Editing a minibinder against a lipocalin-like protein

The target is a lipocalin-like domain-containing protein from Flavobacteriaceae.

Target sequence: MKKLLIICSLVLISCNSKIDKNQLHLLNGYWEIKEVTFKDGAKKEYSINSTIDYIQLDSLKGFRKKVDPKFNGTFETSNDAEPFVIRISNDSVYMSYSNNANIWEEVLTQLSKESFSVKNNQGTTYHYNKFEPINITP

Starting binder sequence: SEEEKKELLERAYELKKKAMELEDYLASKGLLGVYSAHSINNEEDLEEFAKRAAPEDAAKAIEFFDTVKELRKTYKRYKELKAQ

This is the structural model for those sequences.
Amino acid sequence: MKKLLIICSLVLISCNSKIDKNQLHLLNGYWEIKEVTFKDGAKKEYSINSTIDYIQLDSLKGFRKKVDPKFNGTFETSNDAEPFVIRISNDSVYMSYSNNANIWEEVLTQLSKESFSVKNNQGTTYHYNKFEPINITP
Amino acid sequence: SEEEKKELLERAYELKKKAMELEDYLASKGLLGVYSAHSINNEEDLEEFAKRAAPEDAAKAIEFFDTVKELRKTYKRYKELKAQ
């Protein structure tokens, strides 16, 4: 009885989170955090960030790292790339990260050419927009 | 109009030049970039930095973030007119 109530509430909340698995290649590129939505519904918005995320995905294996998109047109990068594997379970797409001692996952809840969102095991959702460098010549 | 687009692009270029100068200054102090624990990564970091920093460094950091905001707004407006 109590287990059924828990299962029903989880299923009902996530019914619109389908990801087109044929479009996972859209994760490739540079992304800027725009908003965080916490479990209680509170939000934190980001208007300007000096660092962004670079994602490279080849088939189901990828990595993610922080970069500084310099205004001279170069992208300075950290040495701290975090490898991940795409894990597909039922209709859910997970980005499974690992380092020497830890494994953690985020579920991909939205993906398009312009944005993506991931949710962690604490119920926090991170919303990213595609980063567009500013190319200006006089 | 074509005149409006030209003016926006010229303003964006001047803002980009200013942002590059401020970026170089802040990076030379270890305050920007992916390699420093003291990097100012967002507006929250900026607010905390400004409370304790030397006045000149705080002013430069504030000016950098304001310049980038204006640049993005100006360039966004330019792209909107160009797409019409």
């Amino acid at each position: 009885m109590k287990k059924l109530l828990i299962i029903c509430s989880l299923v009902l909340i996530s019914c619109n989170s389908k990801i087109d698995k044929n479009q996972l290649h859209l994760l490739n590129g540079y992304w800027e955090i725009k908003e965080v939505t916490f479990k209680d519904g509170a939000k934190k918005e980001y208007s300007i960030n000096s660092t962004i995320d670079y994602i490279q995905l080849d088939s189901l294996k990828g990595f993610r790292k922080k970069v500084d998109p310099k205004f001279n047109g170069t992208f300075e990068t950290s040495n701290d790339a975090e490898p991940f594997v795409i894990r597909i379970s039922n209709d859910s797409v997970y980005m499974s990260y690992s380092n020497n001692a830890n494994i953690w996952e985020e579920v991909l809840t939205q993906l398009s050419k312009e944005s993506f969102s991931v949710k962690n095991n604490q119920g926090t959702t991170y919303h990213y927009n595609k980063f567009e460098p500013i190319n200006i010549t006089p | 109009s074509e005149e409006e687009k030209k003016e926006l692009l010229e303003r964006a270029y001047e803002l980009k030049k200013k942002a590059m100068e401020l970026e170089d200054y802040l990076a030379s102090k270890g305050l920007l970039g992916v390699y420093s624990a003291h990097s100012i990564n967002n507006e929250e970091d900026l607010e905390e930095f400004a409370k304790r920093a030397a006045p000149e460094d705080a002013a430069k950091a504030i000016e950098f973030f304001d310049t980038v905001k204006e640049l993005r707004k100006t360039y966004k407006r330019y792209k909107e007119l160009k797409a019409q």

Every structure and change in binding described here is computed rather than measured.

Q: In the starting binder, the first parent sequence, Ala12 of helix 1 only grazes the target's Ile136. What is the verdict on p.Ala12Gln?

A: It is predicted to be detrimental and is dropped. Gln12 finds no lasting contact, and the binder's Tyr13 and Tyr75 both lose their packing on Ile136. The longer side chain may disturb the fit around that residue.

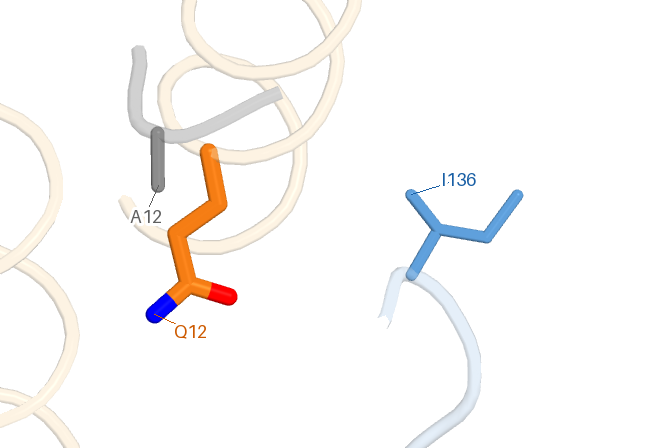
The p.Ala12Gln edit near Ile136, with the old side chain gray, the new one orange and target residues blue, as in all close-ups. Each close-up shows one of several predicted models, with close polar atoms joined by dashes; some don't hold up in repeat predictions, and the text doesn't count them.

Q: Binder Lys79, in helix 3, has no stable contact with the target. Suppose p.Lys79His were introduced. What would happen to binding?

A: Probably little change, so the parent sequence stays. His79 makes no stable contact either, suggesting that this position contributes little.

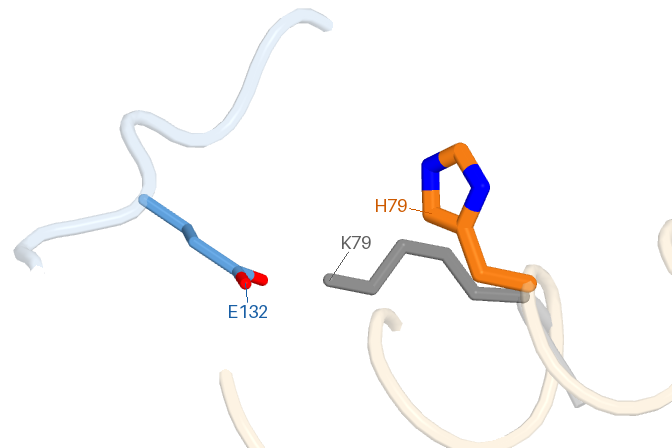
The p.Lys79His edit, shown with target Glu132.

Q: Binder Asn41, in a loop, forms a backbone-to-backbone hydrogen bond with target Ser50. How does p.Asn41Trp compare with the parent sequence?

A: It probably matches it and is not kept. Trp41 preserves that bond, and its backbone gains further hydrogen bonding to Ser50. A contact made through the main chain may explain why such a different side chain is tolerated.

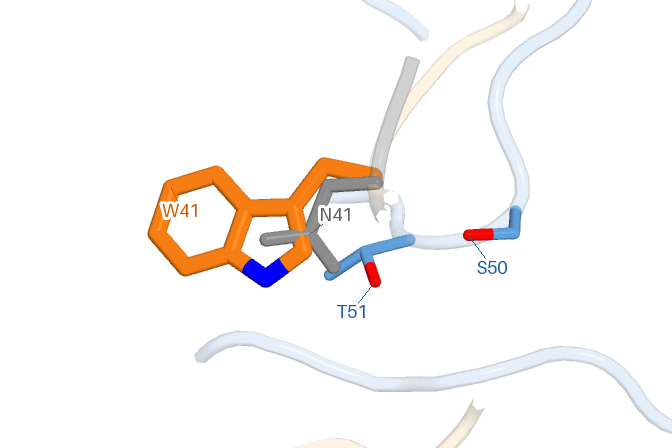
The p.Asn41Trp edit, shown with target Ser50 and Thr51.

Q: Binder Tyr75, in helix 3, rests against target Ile134 and Ile136. How does p.Tyr75Phe change binding?

A: It leaves predicted binding as is, and Tyr75 stays. Phenylalanine covers the same isoleucines, so the tyrosine hydroxyl appears dispensable.

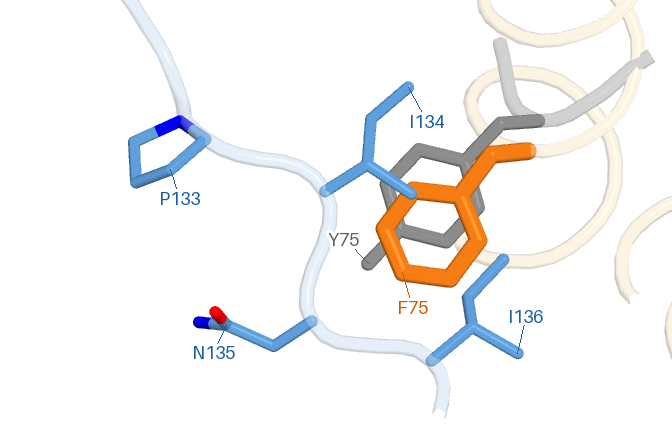
The p.Tyr75Phe edit, shown with target Pro133 to Ile136.

Q: In the model, does p.Tyr75Leu, which removes that binder ring from Ile134 and Ile136 altogether, tighten or loosen the complex?

A: Neither; the modelled complex is about as tight, and the edit is set aside. Leu75 still reaches both target isoleucines. This patch seems to need a hydrophobic partner, though not necessarily an aromatic one.

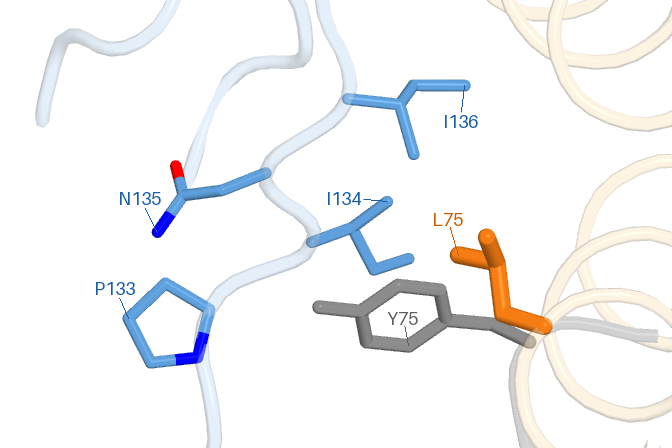
The p.Tyr75Leu edit, shown with target Pro133 to Ile136.

Q: Binder Ala19, in helix 1, lies against target Phe71. Is it correct to say that the p.Ala19Glu variant outperforms the parent sequence?

A: No; it is predicted to underperform by a wide margin and is discarded. The variant cannot be placed reliably on the target, so its contacts are unknown. A plausible cause is that glutamate forces bulk and charge into a snug, nonpolar spot beside the ring.

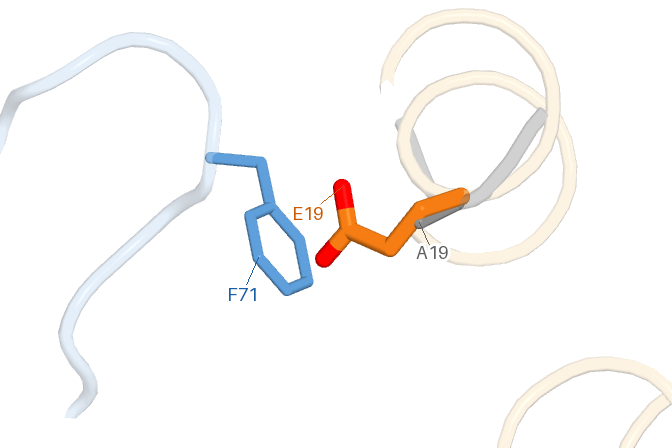
The p.Ala19Glu variant laid onto the parent sequence's pose, shown with target Phe71.

Q: In binder helix 1, Leu9 touches target Ile136, while Tyr13 touches Ile136 and Pro138. What is the verdict on p.Leu9Met together with p.Tyr13Phe?

A: The pair is predicted to be detrimental, and neither edit is kept. Met9 and Phe13 touch the same target residues as before. Elsewhere, binder Val68 leaves target Ile48, and the backbone pairing with target Ser50 moves from binder Asn41 to Ile40. The local contacts do not explain the decline, and neither edit can be singled out.

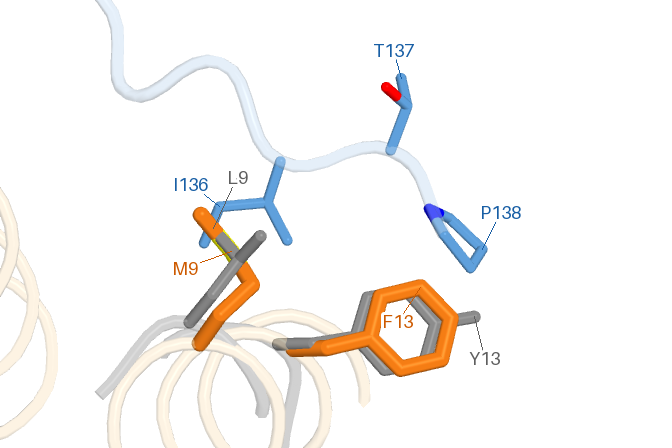
The p.Leu9Met and p.Tyr13Phe edits, shown with target Ile136, Thr137 and Pro138.

Q: In the binder's loop, Tyr35 brushes target Glu76, and Ala37 has no lasting contact. Suppose p.Tyr35Asp and p.Ala37Lys were introduced together. What would happen to binding?

A: It would likely improve, and this variant becomes the parent sequence. Asp35 hydrogen-bonds to target Ser78 and Asn79, while Lys37 makes no stable contact. Further along, binder Asn42 settles against target Tyr46 and Asn49, and binder Glu43 pairs its backbone with that of target Ile48. A short hydrogen-bond acceptor plausibly suits the polar target loop, but this variant alone cannot divide the credit.

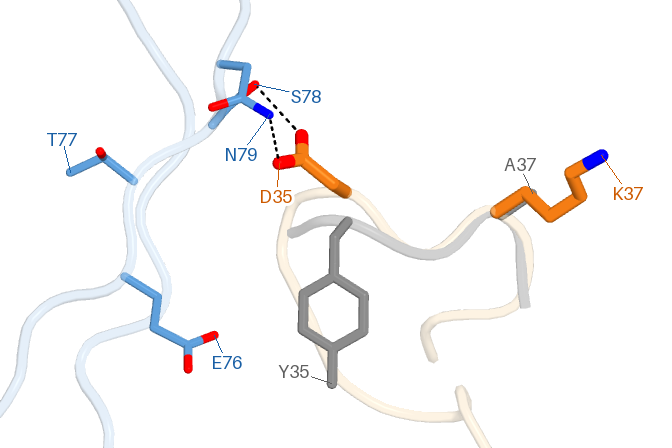
The p.Tyr35Asp and p.Ala37Lys edits, shown with target Glu76 to Asn79.

Q: Binder Lys16, in helix 1, now leans on target Phe71 and Ile136. How does p.Lys16Leu compare with the parent sequence?

A: It probably performs on a par, so lysine remains. Leu16 keeps Phe71 but no longer reaches Ile136. Its greater hydrophobicity may offset its shorter reach.

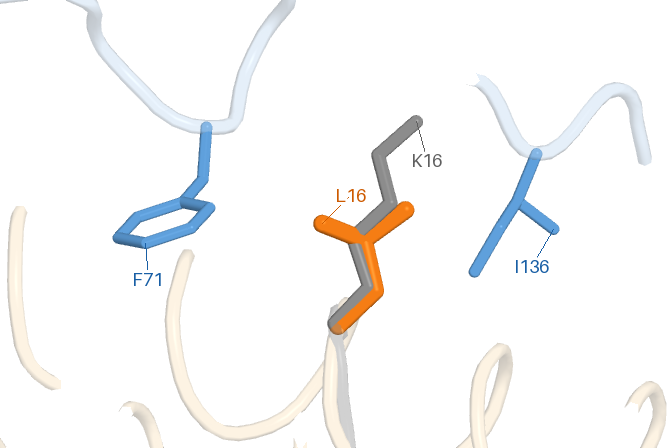
The p.Lys16Leu edit, shown with target Phe71 and Ile136.

Q: Binder Ser39, in the loop, makes only glancing contact with target Ser50. Briefly, how does p.Ser39Ala change binding?

A: It boosts predicted binding and joins the parent sequence. Ala39 has no stable target contact itself. However, the backbones of binder Gly33 and Val34 gain hydrogen bonds to target Asp68, and Val34 also bonds to target Glu76. The benefit seems indirect: removing the hydroxyl may let the loop adopt a better-fitting shape.

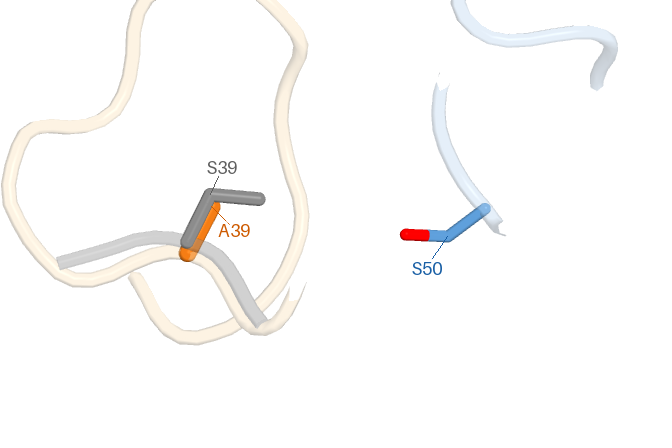
The p.Ser39Ala edit, shown with target Ser50.

Q: Binder Ala12 still just skims target Ile136. In the model, does p.Ala12Tyr tighten or loosen the complex?

A: It loosens the modelled complex greatly and is rejected. Tyr12 packs against target Asn135 and Ile136 and hydrogen-bonds to the Ile136 backbone. Yet binder Tyr13 loses Ile136 and Pro138, and binder Lys16 loses target Phe71. As with glutamine, a larger residue here seems to displace its neighbors, costing more than any new contacts return.

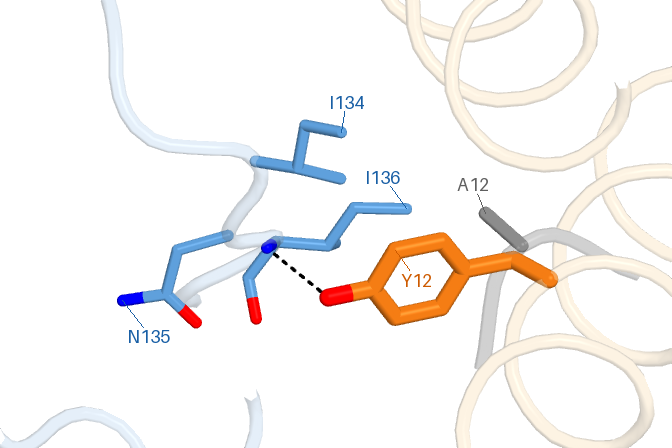
The p.Ala12Tyr edit, shown with target Ile134, Asn135 and Ile136.

Q: Binder Glu23, in helix 1, lies against target Lys70 and Phe71 and hydrogen-bonds to the Phe71 backbone. Is it correct that p.Glu23Gln outperforms the parent sequence?

A: No; predicted performance is level, and Glu23 stays. Gln23 keeps those contacts and adds a hydrogen bond to the target's Pro69 backbone, while binder Val34 loses its bond to target Glu76. Length and hydrogen bonding appear to matter more here than charge.

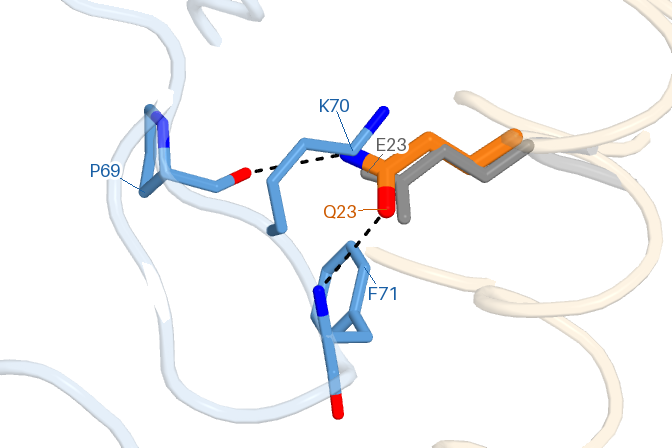
The p.Glu23Gln edit, shown with target Pro69, Lys70 and Phe71.

Q: Binder Asp35 packs against target Ser78 and hydrogen-bonds to it and to the Asn79 backbone, close to the like-charged target Asp80. What is the verdict on p.Asp35Tyr, which restores the starting residue?

A: It is predicted to be detrimental, so Asp35 is retained. Tyr35 still touches Ser78 but hydrogen-bonds to the target's Thr77 backbone instead, and binder Asn41 loses its hold on target Thr51. Because Lys37 is unchanged, this variant shows that aspartate contributes in its own right. Its hydrogen bonds probably outweigh any repulsion from Asp80.

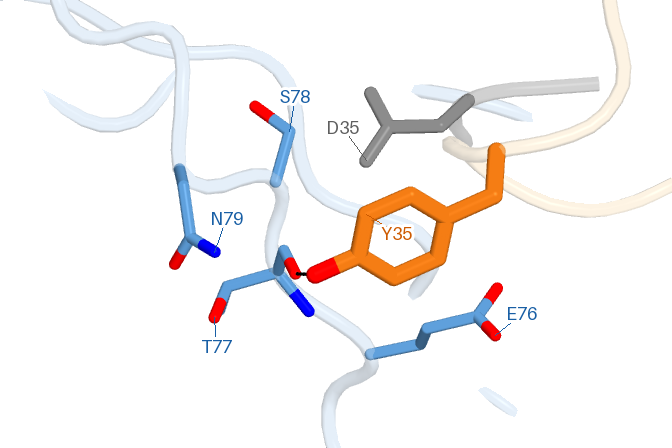
The p.Asp35Tyr edit, shown with target Glu76 to Asn79.

Q: Binder Arg72, in helix 3, forms a salt bridge with target Glu32, packs against target Ile48 and sits near the positive target Lys34. Suppose p.Arg72Lys were introduced. What would happen to binding?

A: It would probably change very little, and arginine stays. Lys72 keeps the salt bridge, while both the Ile48 packing and the close approach to Lys34 disappear. These changes may cancel, leaving either positive residue adequate.

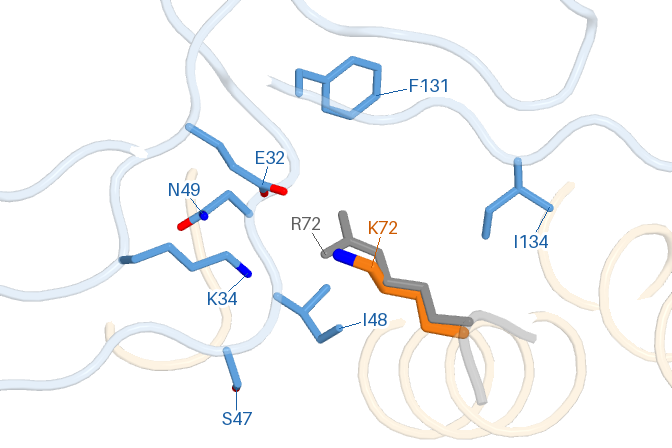
The p.Arg72Lys edit, shown with target residues including Glu32, Lys34 and Ile48.

Q: In binder helix 1, Leu9 now only grazes target Ile136, and Met20 lies against target Phe71 and Asn72. How does p.Leu9Lys with p.Met20Ser compare with the parent sequence?

A: It probably underperforms, and both edits are dropped. Lys9 merely skims target Ile136 to Pro138, and Ser20 keeps Phe71 but loses Asn72. Binder Gly33 and Val34 also lose their backbone hydrogen bonds to the target. Serine may be too short, though either edit could be responsible.

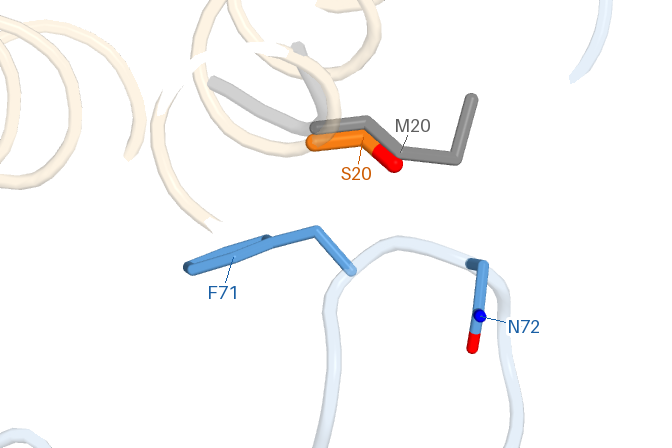
The p.Met20Ser edit, shown with target Phe71 and Asn72.

Q: In short, how does p.Met20Glu change binding, given that binder Met20 spans target Phe71 and Asn72?

A: Predicted binding stays about the same, and methionine remains. Glu20 touches both residues, and binder Lys16 gains a hydrogen bond to the Phe71 backbone. Unlike position 19, this site accepts glutamate, perhaps because its carbon chain can pack while its charge stays exposed.

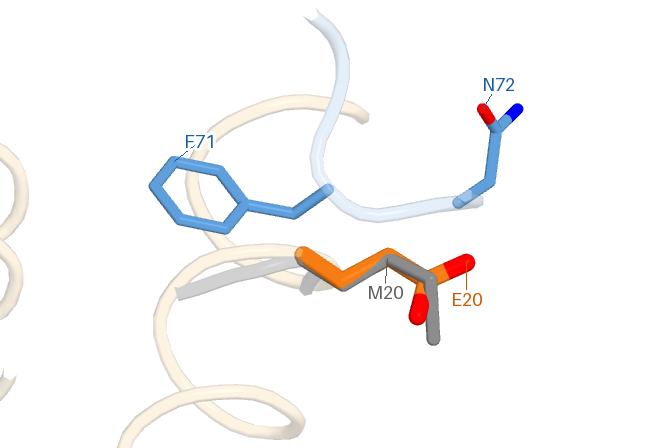
The p.Met20Glu edit, shown with target Phe71 and Asn72.

Q: Binder Phe65, in helix 3, packs against target Ile48. In the model, does p.Phe65Leu tighten or loosen the complex?

A: It loosens the modelled complex substantially and is discarded. Leu65 still touches Ile48, but in the binder's loop Val34 loses its hydrogen bond to target Glu76, and Asp35 loses those to target Ser78 and Asn79. The large ring may help hold the binder in the orientation these bonds require.

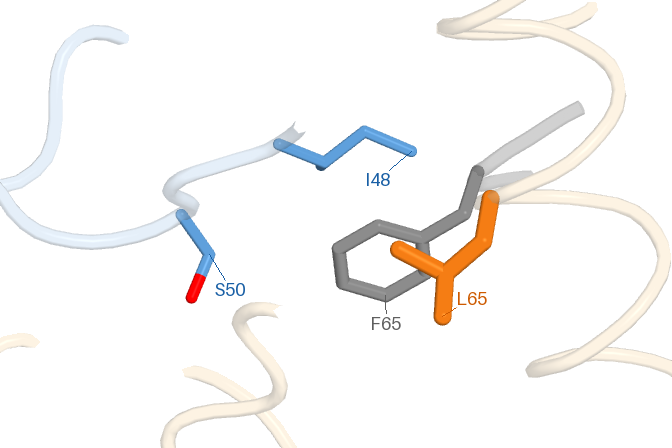
The p.Phe65Leu edit, shown with target Ile48 and Ser50.

Q: Binder Val34, in the loop, nestles among target Lys66 to Asp68 and Glu76 to Ser78, its backbone bonding to Asp68 and Glu76. Binder Phe65 rests on target Ile48. Is it correct that p.Val34Arg with p.Phe65Val outperforms the parent sequence?

A: No; it is predicted to fall far behind, and neither edit is kept. Arg34 gains a salt bridge with target Asp80 and a hydrogen bond to the Lys66 backbone, but stops packing against Val67, Asp68, Glu76 and Thr77. Val65 still touches Ile48, while binder Asp35 comes away from Ser78. Arginine may fit the valine's niche poorly, but shrinking Phe65 was already costly alone, so the blame cannot be divided.

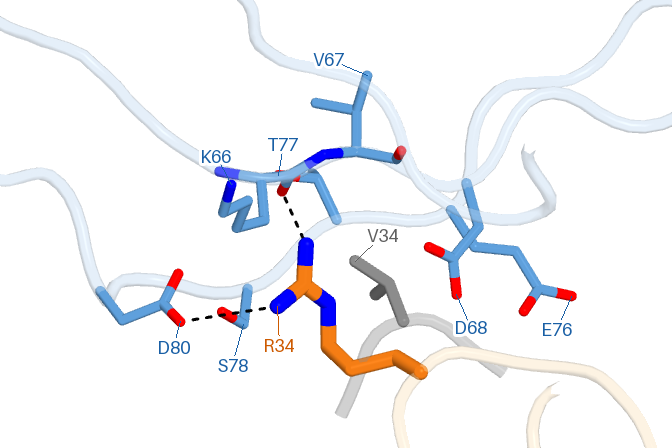
The p.Val34Arg edit, shown with target Lys66 to Asp68, Glu76 to Ser78 and Asp80.

The best design overall carries p.Tyr35Asp, p.Ala37Lys and p.Ser39Ala. It is predicted to bind far better than the starting binder, with a confidently modelled interface.

Final binder sequence: SEEEKKELLERAYELKKKAMELEDYLASKGLLGVDSKHAINNEEDLEEFAKRAAPEDAAKAIEFFDTVKELRKTYKRYKELKAQ

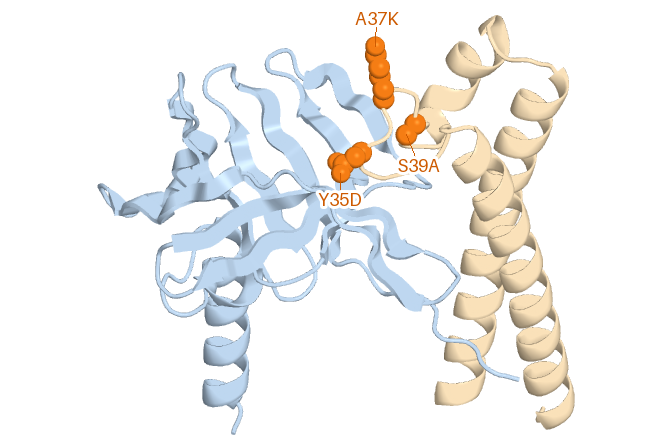
The whole final complex, with the target pale blue, the binder pale orange and side chains that differ from the start as orange spheres.

For this target, the predictions favor nonpolar packing by the binder's helices, supported by a closely fitted loop. Target Phe71 is surrounded by binder Lys16, Ala19, Met20, Glu23, Phe64, Val68 and Leu71. Position 19 is best left as alanine, while 16 tolerates leucine, 20 glutamate and 23 glutamine. Target Ile48 is met by binder Phe65, Val68, Lys69 and Arg72, with the large ring preferred at 65. The target's Ile134 to Pro138 stretch suits the binder's Tyr13, a hydrophobic residue at 75 and a small one at 12. A positive side chain at binder position 72 pairs with target Glu32.

In the loop, the predictions favor keeping the compact Val34, with aspartate at 35 to bond with target Ser78 and Asn79, and alanine rather than serine at 39. Binder residues 40 to 44 line target Tyr46 to Thr51, with many of their hydrogen bonds involving the backbone. The changes to avoid are enlarging position 12, placing glutamate at 19, returning tyrosine to 35, shrinking 65, and adding any contact that pushes established ones out of place.